# A minibinder against a GspE N-terminal domain-containing protein

The target was a type II secretion system protein GspE N-terminal domain-containing protein from unclassified Candidatus Melainabacteria, possibly just one domain of it. All structures here came from a model, and effects on binding were predicted from those interfaces rather than measured.

Target: MTTKKYLLGEILISLGVLTEVQLNLALKKQEEMDAQGKEHKPIGQILLEHGFISPNDLIEAIKIQTKQKEPI

Starting 90-residue binder: SSEALEKLSESDRLYLQVMKQAFKDIVKDEKNFDEEKIDKVAEEVFAMLLGGKSLEEAIKAIREASKSFLSEKLVEKFVDILVSLFGDRR

Predicted starting complex, target first:
């Protein structure tokens, strides 16, 4: 049995709690911080900081990603 | 001492809380888990990462700290959660 492993941002979009525009903004911010030599921040943390997702949204997405079981 | 944990930004505090809750959700059906032990494992690993340790070092630490009280399957689920939170750019 083969199952595609989805990225955290992809799962959040599929759950309807995040838009592609919001994800791209957060990814750009992460790249900028990394390029400046600042502390690396995980994408999930940046999404929370901007208020794009809630803690519960993130927990649900993590559970999906680590189980690789669908549907919700 | 856990100097990194004493200086948590609001953002870091929320992320730690997400990590703790995700860990506890994995074990909530187990009768022999201890929330305090789970919280301590999460805090130690989070402090390591805030202090500049690599993700690989944090994974090693979570395996060592958890294997004495969690099954191998649950330890690997904790590792998967850690990787999800800190290892994925998307």
């Amino acid at each position: 049995m083969t199952t595609k492993k989805y990225l955290l941002g992809e799962i959040l979009i599929s759950l309807g709690v995040l838009t592609e525009v919001q994800l791209n903004l957060a990814l750009k911010k992460q790249e900028e911080m990394d390029a400046q030599g600042k502390e690396h921040k995980p994408i999930g943390q940046i999404l929370l900081e901007h208020g794009f997702i809630s803690p519960n949204d993130l927990i649900e997405a993590i559970k999906i990603q680590t189980k690789q079981k669908e549907p919700i | 001492s856990s100097e990194a944990l004493e200086k948590l930004s609001e953002s870091d505090r929320l992320y730690l809380q997400v990590m703790k809750q995700a860990f506890k959700d994995i074990v909530k059906d187990e009768k022999n888990f201890d929330e305090e032990k789970i919280d301590k494992v999460a805090e130690e690993v989070f402090a390591m990462l805030l202090g500049g340790k690599s993700l690989e070092e944090a994974i090693k630490a979570i395996r060592e700290a958890s294997k004495s009280f969690l099954s191998e399957k649950l330890v690997e689920k904790f590792v998967d959660i850690l990787v999800s939170l800190f290892g994925d750019r998307r």

The binder met the target mainly through two helices. On helix 2, Ser11 and Asp12 hydrogen-bonded to the target's Gln45, while Tyr15 and Val18 covered a largely nonpolar patch that included the target's Leu48, Pro55 and Leu58. Farther along, the binder's Asp25 formed a salt bridge with the target's Lys63. Helix 5 laid Ile81 and Leu85 against the target's Ile62, and the binder's tail reached toward the target's Leu8.

Each mutant was made from, and compared with, the best design so far, called the template.

## Helix 5, the tail and helix 3

The first mutant combined S84D and F86I. Ser84 had rested on the target's Ile62 and hydrogen-bonded to its Gln65, while Phe86 lay against its Pro42. Predicted binding was weaker. Asp84 formed salt bridges with the target's Lys5 and Lys69 but gave up the hydrogen bond, and Ile86 only grazed Pro42. Exposed salt bridges often yield little because water competes for the charges, so these may not have repaid the lost contacts.

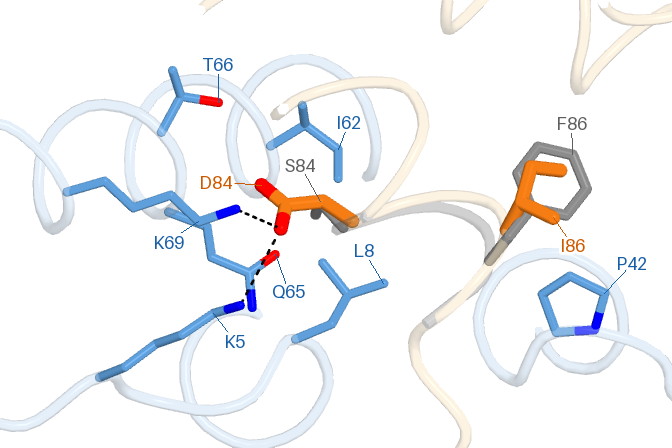
S84D and F86I near the target's Lys5, Pro42, Gln65 and Lys69, with old side chains gray, new ones orange and target residues blue. The close-ups each come from a single predicted structure, whose polar contacts are dashed; the discussion ignores those that don't recur across predictions.

Next came V83I with R90N. Val83 had no lasting target contact, whereas Arg90 lay against the target's Leu7 and Leu27 and made backbone hydrogen bonds with its Leu8 and Gly9. This mutant outperformed the template in silico and replaced it. Ile83 also stayed off the target, Asn90 merely brushed it, and the binder's Leu14 gained contact with the target's Leu48. A subtle change in seating may have helped, but the contacts did not show which mutation was responsible.

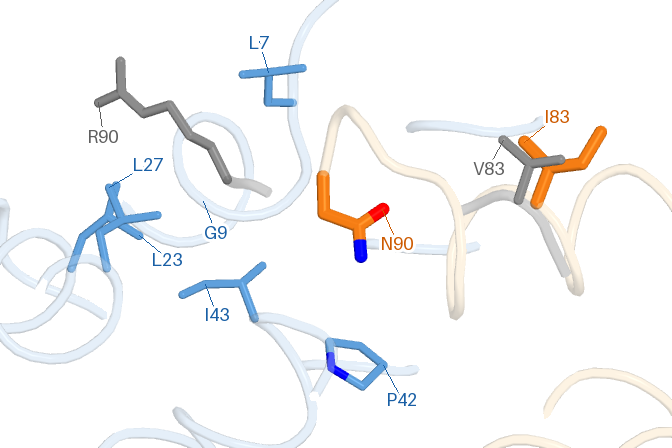
R90N and V83I, with the target's Leu7, Gly9, Leu27 and Ile43.

L49M altered a helix 3 leucine that had no steady contact with the target. The modelled interaction was essentially unchanged. Methionine made no lasting contact either, as might be expected of a conservative swap outside the interface, and it was not kept.

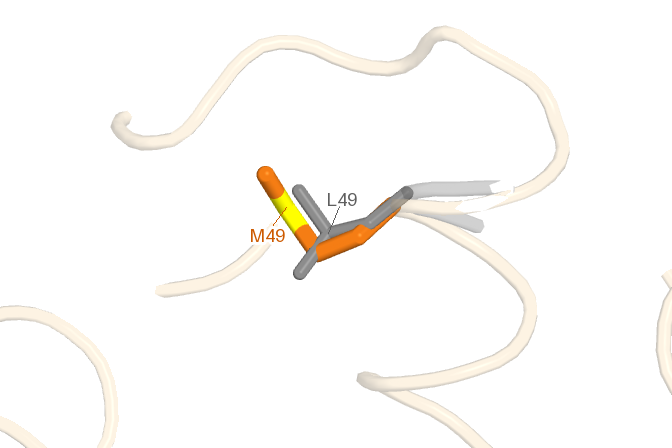
L49M, with no target residue near enough to be drawn.

I81R was paired with N90Y. Ile81 had sat against the target's Ile62, and Asn90 had lightly touched its Leu7, Leu8, Gly9 and Ile43. The pair underperformed in silico. Arg81 still met Ile62, reached the target's Lys63 and hydrogen-bonded to its Thr66. Tyr90 leaned on the target's Leu27 and Ile43 and made a backbone hydrogen bond with Leu8. Placing a positive charge beside a nonpolar residue and a lysine may have outweighed these additions, though the tyrosine could also have contributed.

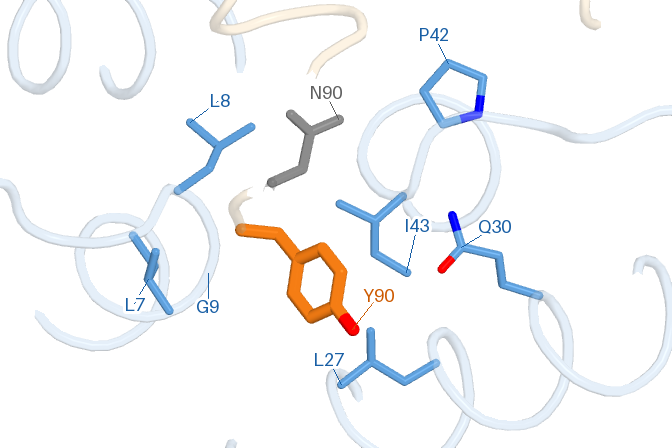
N90Y, with the target's Leu7, Leu8, Leu27 and Ile43.

## Helix 2 and its neighbours on helix 5

S11K was tried together with F86I. Ser11 had hydrogen-bonded to the target's Gln45, through both side chain and backbone, and touched its Glu49; Phe86 had covered its Pro42. The modelled interaction got much weaker. Lys11 lay against Glu49 without forming a salt bridge and lost the bonds to Gln45. Ile86 again hardly reached Pro42, and the binder's Leu14 left the target's Leu48. A small hydroxyl probably suited position 11 better than a long, flexible cation, although F86I could have shared the cost.

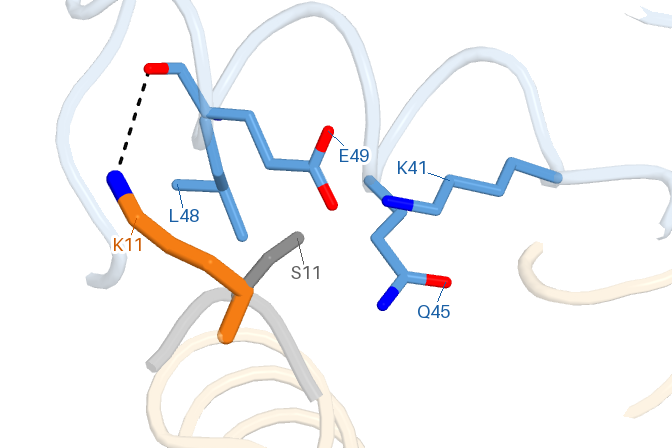
S11K, with the target's Gln45, Leu48 and Glu49.

S84Q and L85Q changed two residues that touched the target's Ile62, with Ser84 also hydrogen-bonding to its Gln65. Predicted binding stayed about level, and the template was retained. Gln84 rested on the target's Lys5 and Gln65 without that hydrogen bond, while Gln85 still met Ile62, now joined by the binder's Met19. Glutamine's methylene groups may have supplied some of leucine's packing, and the serine's hydrogen bond appeared dispensable in this combination.

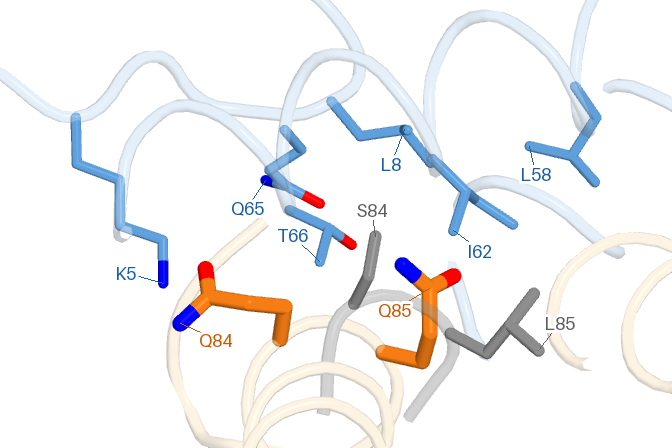
S84Q and L85Q, with the target's Lys5, Ile62 and Gln65.

Another mutant carried Q21R and S84N. Gln21 had lain against the target's Ile59, and Ser84 against its Ile62, with the hydrogen bond to Gln65. Here the modelled interaction weakened. Arg21 kept Ile59 and added a hydrogen bond to the target's Asn56, and Asn84 preserved the serine's contacts. Elsewhere, the binder's Lys77 replaced Asp80 against the target's Thr66. These contacts offered no clear explanation for the decline.

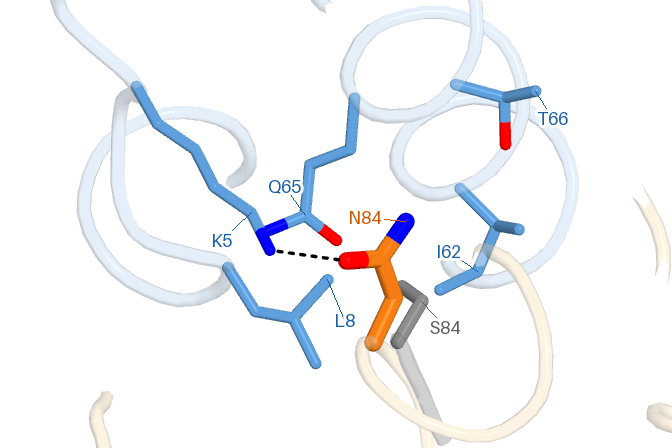
S84N, with the target's Ile62, Gln65 and Thr66.

V18Y came with Q21D. Val18 had nestled against the target's Pro55 and Leu58, and Gln21 against its Ile59. This mutant underperformed the template by a wide margin in silico. Tyr18 kept the valine's partners and reached the target's Leu48, but the binder's Leu14 lost both Leu48 and Pro55. Asp21 had no lasting contact. The large ring may have crowded out Leu14, while a short, charged aspartate was probably a poor cover for Ile59.

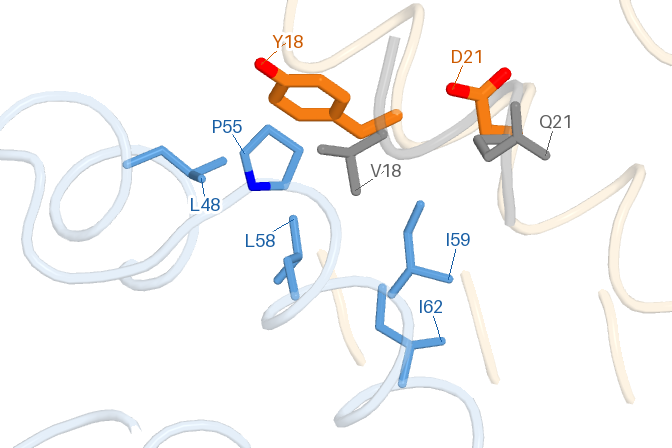
V18Y and Q21D, with the target's Leu48, Pro55, Leu58 and Ile59.

## The rim around Lys63 and Thr66, and outlying positions

D80K reversed the charge of a helix 5 residue that rested on the target's Thr66. Predicted binding was stronger, and this mutant became the template. Lys80 touched the same threonine and formed no new salt bridge. Its longer hydrocarbon stem may have packed more comfortably, or its charge may have suited the surrounding binder surface. The gain belonged to this single mutation, but the contacts did not reveal why.

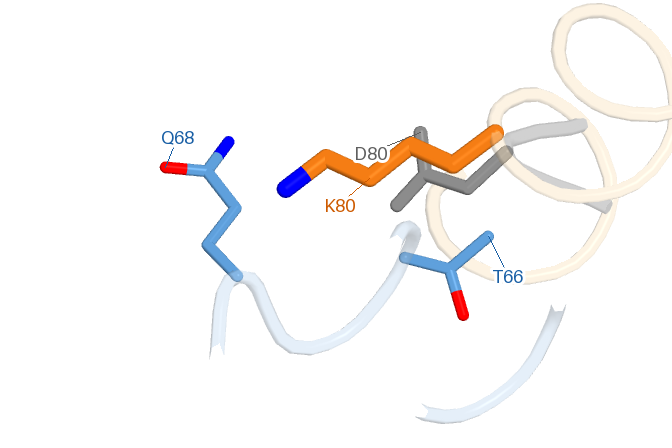
D80K, with the target's Thr66 and Gln68.

L49M was then tried on the new template, where Leu49 just brushed the target's Glu39. Again the mutant performed on a par with the template in silico. Met49 had no steady contact, suggesting that the fleeting touch mattered little.

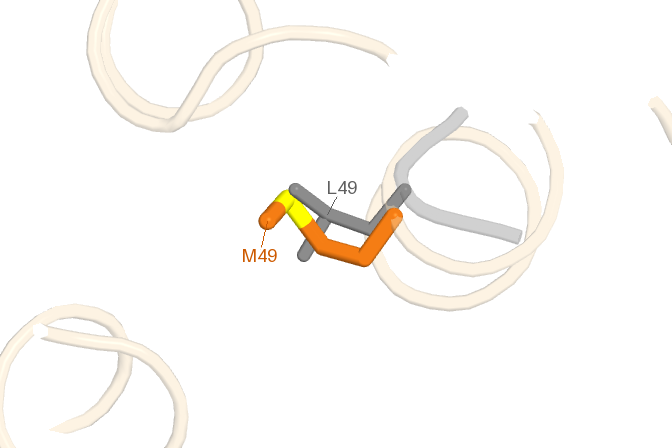
L49M in the template carrying Lys80, with no target residue close enough to show.

S2D and D25E were made together. Ser2, on helix 1, had no steady target contact, while Asp25 lay against the target's Lys63 and formed a salt bridge with it. There was no appreciable shift in predicted binding. Asp2 stayed off the target and Glu25 preserved the bridge, presumably because a flexible lysine could accommodate either acid. Neither mutation was carried forward.

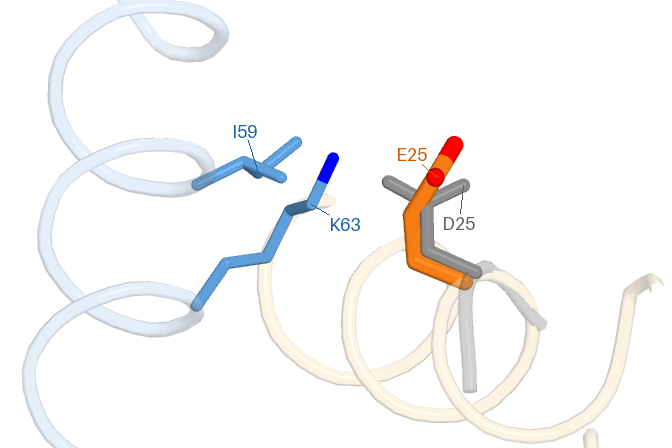
D25E, with the target's Ile59 and Lys63.

F33V shrank a loop residue that had no lasting contact with the target. The modelled interaction held steady. Val33 was also clear of the interface, so the lost ring apparently mattered little to the pose, and the template kept its phenylalanine.

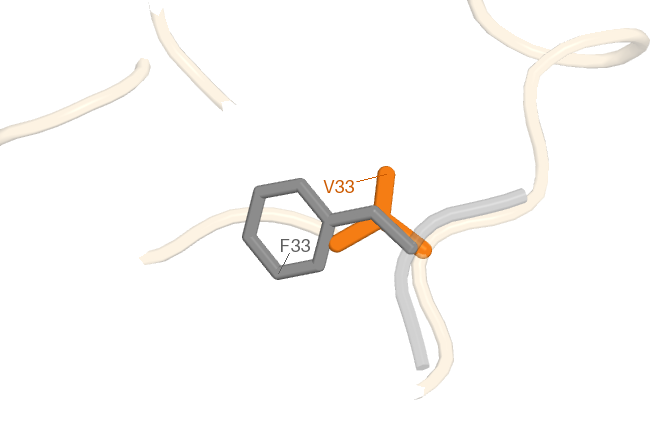
F33V, with no target residue within drawing distance.

## The patch around Leu58 and the interface edges

Y15F was combined with S84E. Tyr15 had spanned the target's Pro42, Gly44, Gln45, Leu48 and Leu58, and Ser84 had hydrogen-bonded to its Gln65. Predicted binding was far weaker. Phe15 kept most of those partners but lost Leu48, as did the binder's Leu14, and Ser11 lost hydrogen bonds to the target's Gln45 and Glu49. Glu84 touched the target's Leu8 and Gln65 without a hydrogen bond. The tyrosine hydroxyl may have helped seat helix 2, but an acid at position 84 had also appeared in an earlier weaker mutant, so either mutation could have been costly.

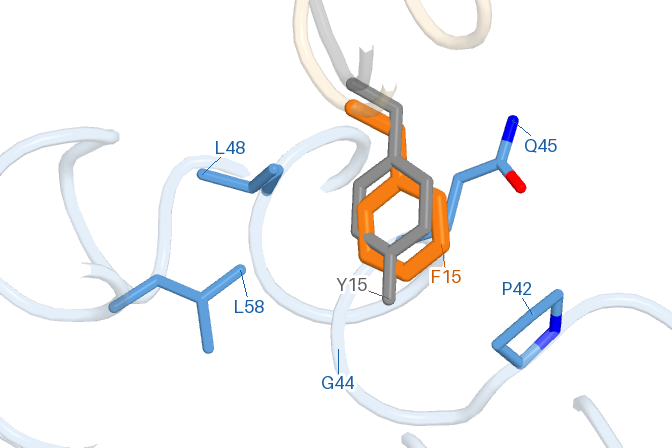
Y15F, with the target's Pro42, Gly44, Gln45, Leu48 and Leu58.

D25E was also tested alone, replacing the aspartate paired with the target's Lys63. It made little difference in silico and was not adopted. Glu25 retained both the packing and the salt bridge, supporting the inference that the acid's exact length was unimportant.

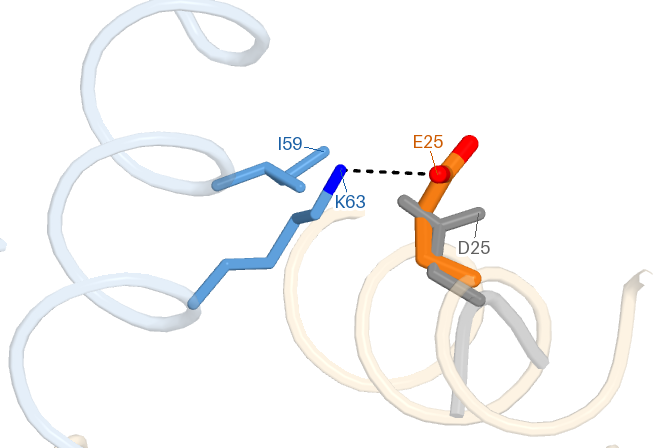
D25E as a single mutation, beside the target's Ile59 and Lys63.

Y15Q and V18L changed two neighbours on one face of helix 2. Tyr15 had covered the target's Pro42, Gly44, Gln45, Leu48 and Leu58, and Val18 its Pro55, Leu58 and Ile59. The modelled interaction weakened sharply. The mutant could not be placed reliably on the target, so no new contacts could be assigned. Losing the broad aromatic surface was a plausible cause, though the larger leucine may also have fitted poorly.

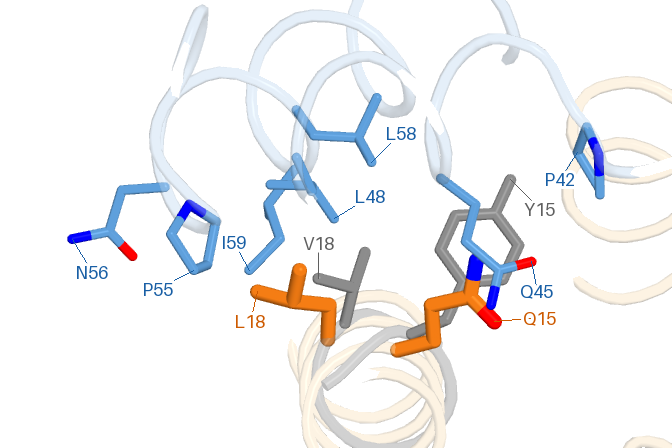
V18L and Y15Q laid onto the template's pose, with the target's Pro42, Leu48, Pro55, Leu58 and Ile59.

L50V shortened a helix 3 residue that had no steady target contact. Predicted binding remained much the same, and the template stood. Val50 only skimmed the target's Glu39, probably too lightly to matter.

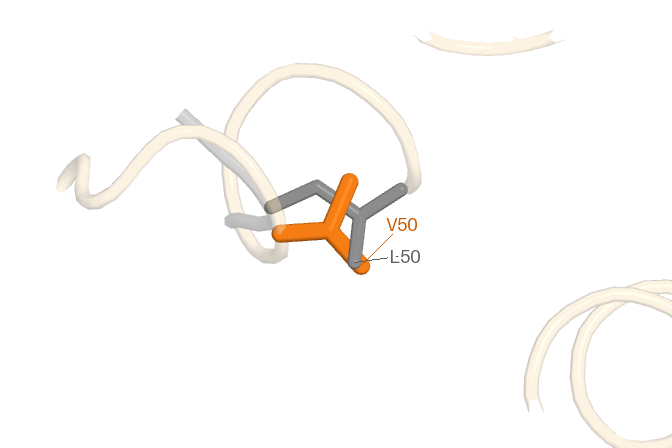
L50V, with no target residue near enough to appear.

## The whole interface

The best design carried V83I, R90N and D80K. It outperformed the starting binder in silico, and its interface was predicted with confidence.

Final binder: SSEALEKLSESDRLYLQVMKQAFKDIVKDEKNFDEEKIDKVAEEVFAMLLGGKSLEEAIKAIREASKSFLSEKLVEKFVKILISLFGDRN

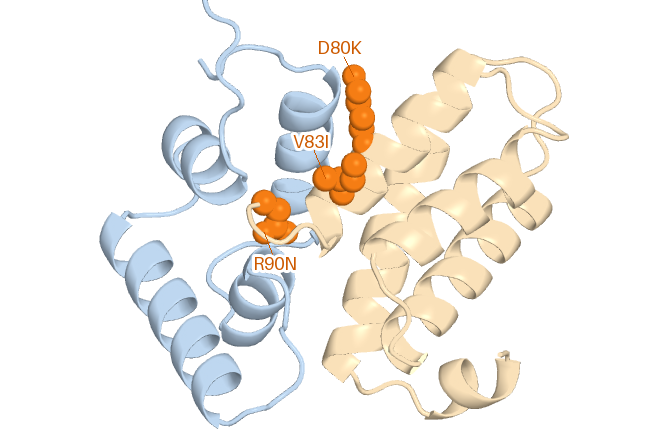
The final complex, with the target pale blue, the binder pale orange and side chains that differ from the start as orange spheres.

The predictions favored a closely fitted helix 2: tyrosine at position 15, with compact Val18 and Leu14, over the target's Leu48, Pro55 and Leu58. They also favored small, polar Ser11 beside the target's Gln45 and Glu49, and Gln21 on its Ile59. Every large predicted loss involved position 11, 15 or 18, although always alongside a second mutation. Either acid at position 25 served opposite the target's Lys63.

On helix 5, the predictions favored Lys80 against the target's Thr66, nonpolar Ile81 on its Ile62 and aromatic Phe86 on its Pro42. Glutamines at positions 84 and 85 were tolerated together, and Ile83 and Asn90 helped as a pair. Binder positions 2, 33, 49 and 50 were indifferent to the changes tried.

Judging from paired mutations, the predictions argued against lysine at 11, a smaller or hydroxyl-free residue at 15, extra bulk at 18, charges at 21, arginine at 81, acids at 84 and isoleucine at 86. Added salt bridges or hydrogen bonds at the rim did not ensure stronger predicted binding, and the favored designs kept the nonpolar centre and its neighbouring hydrogen bonds intact.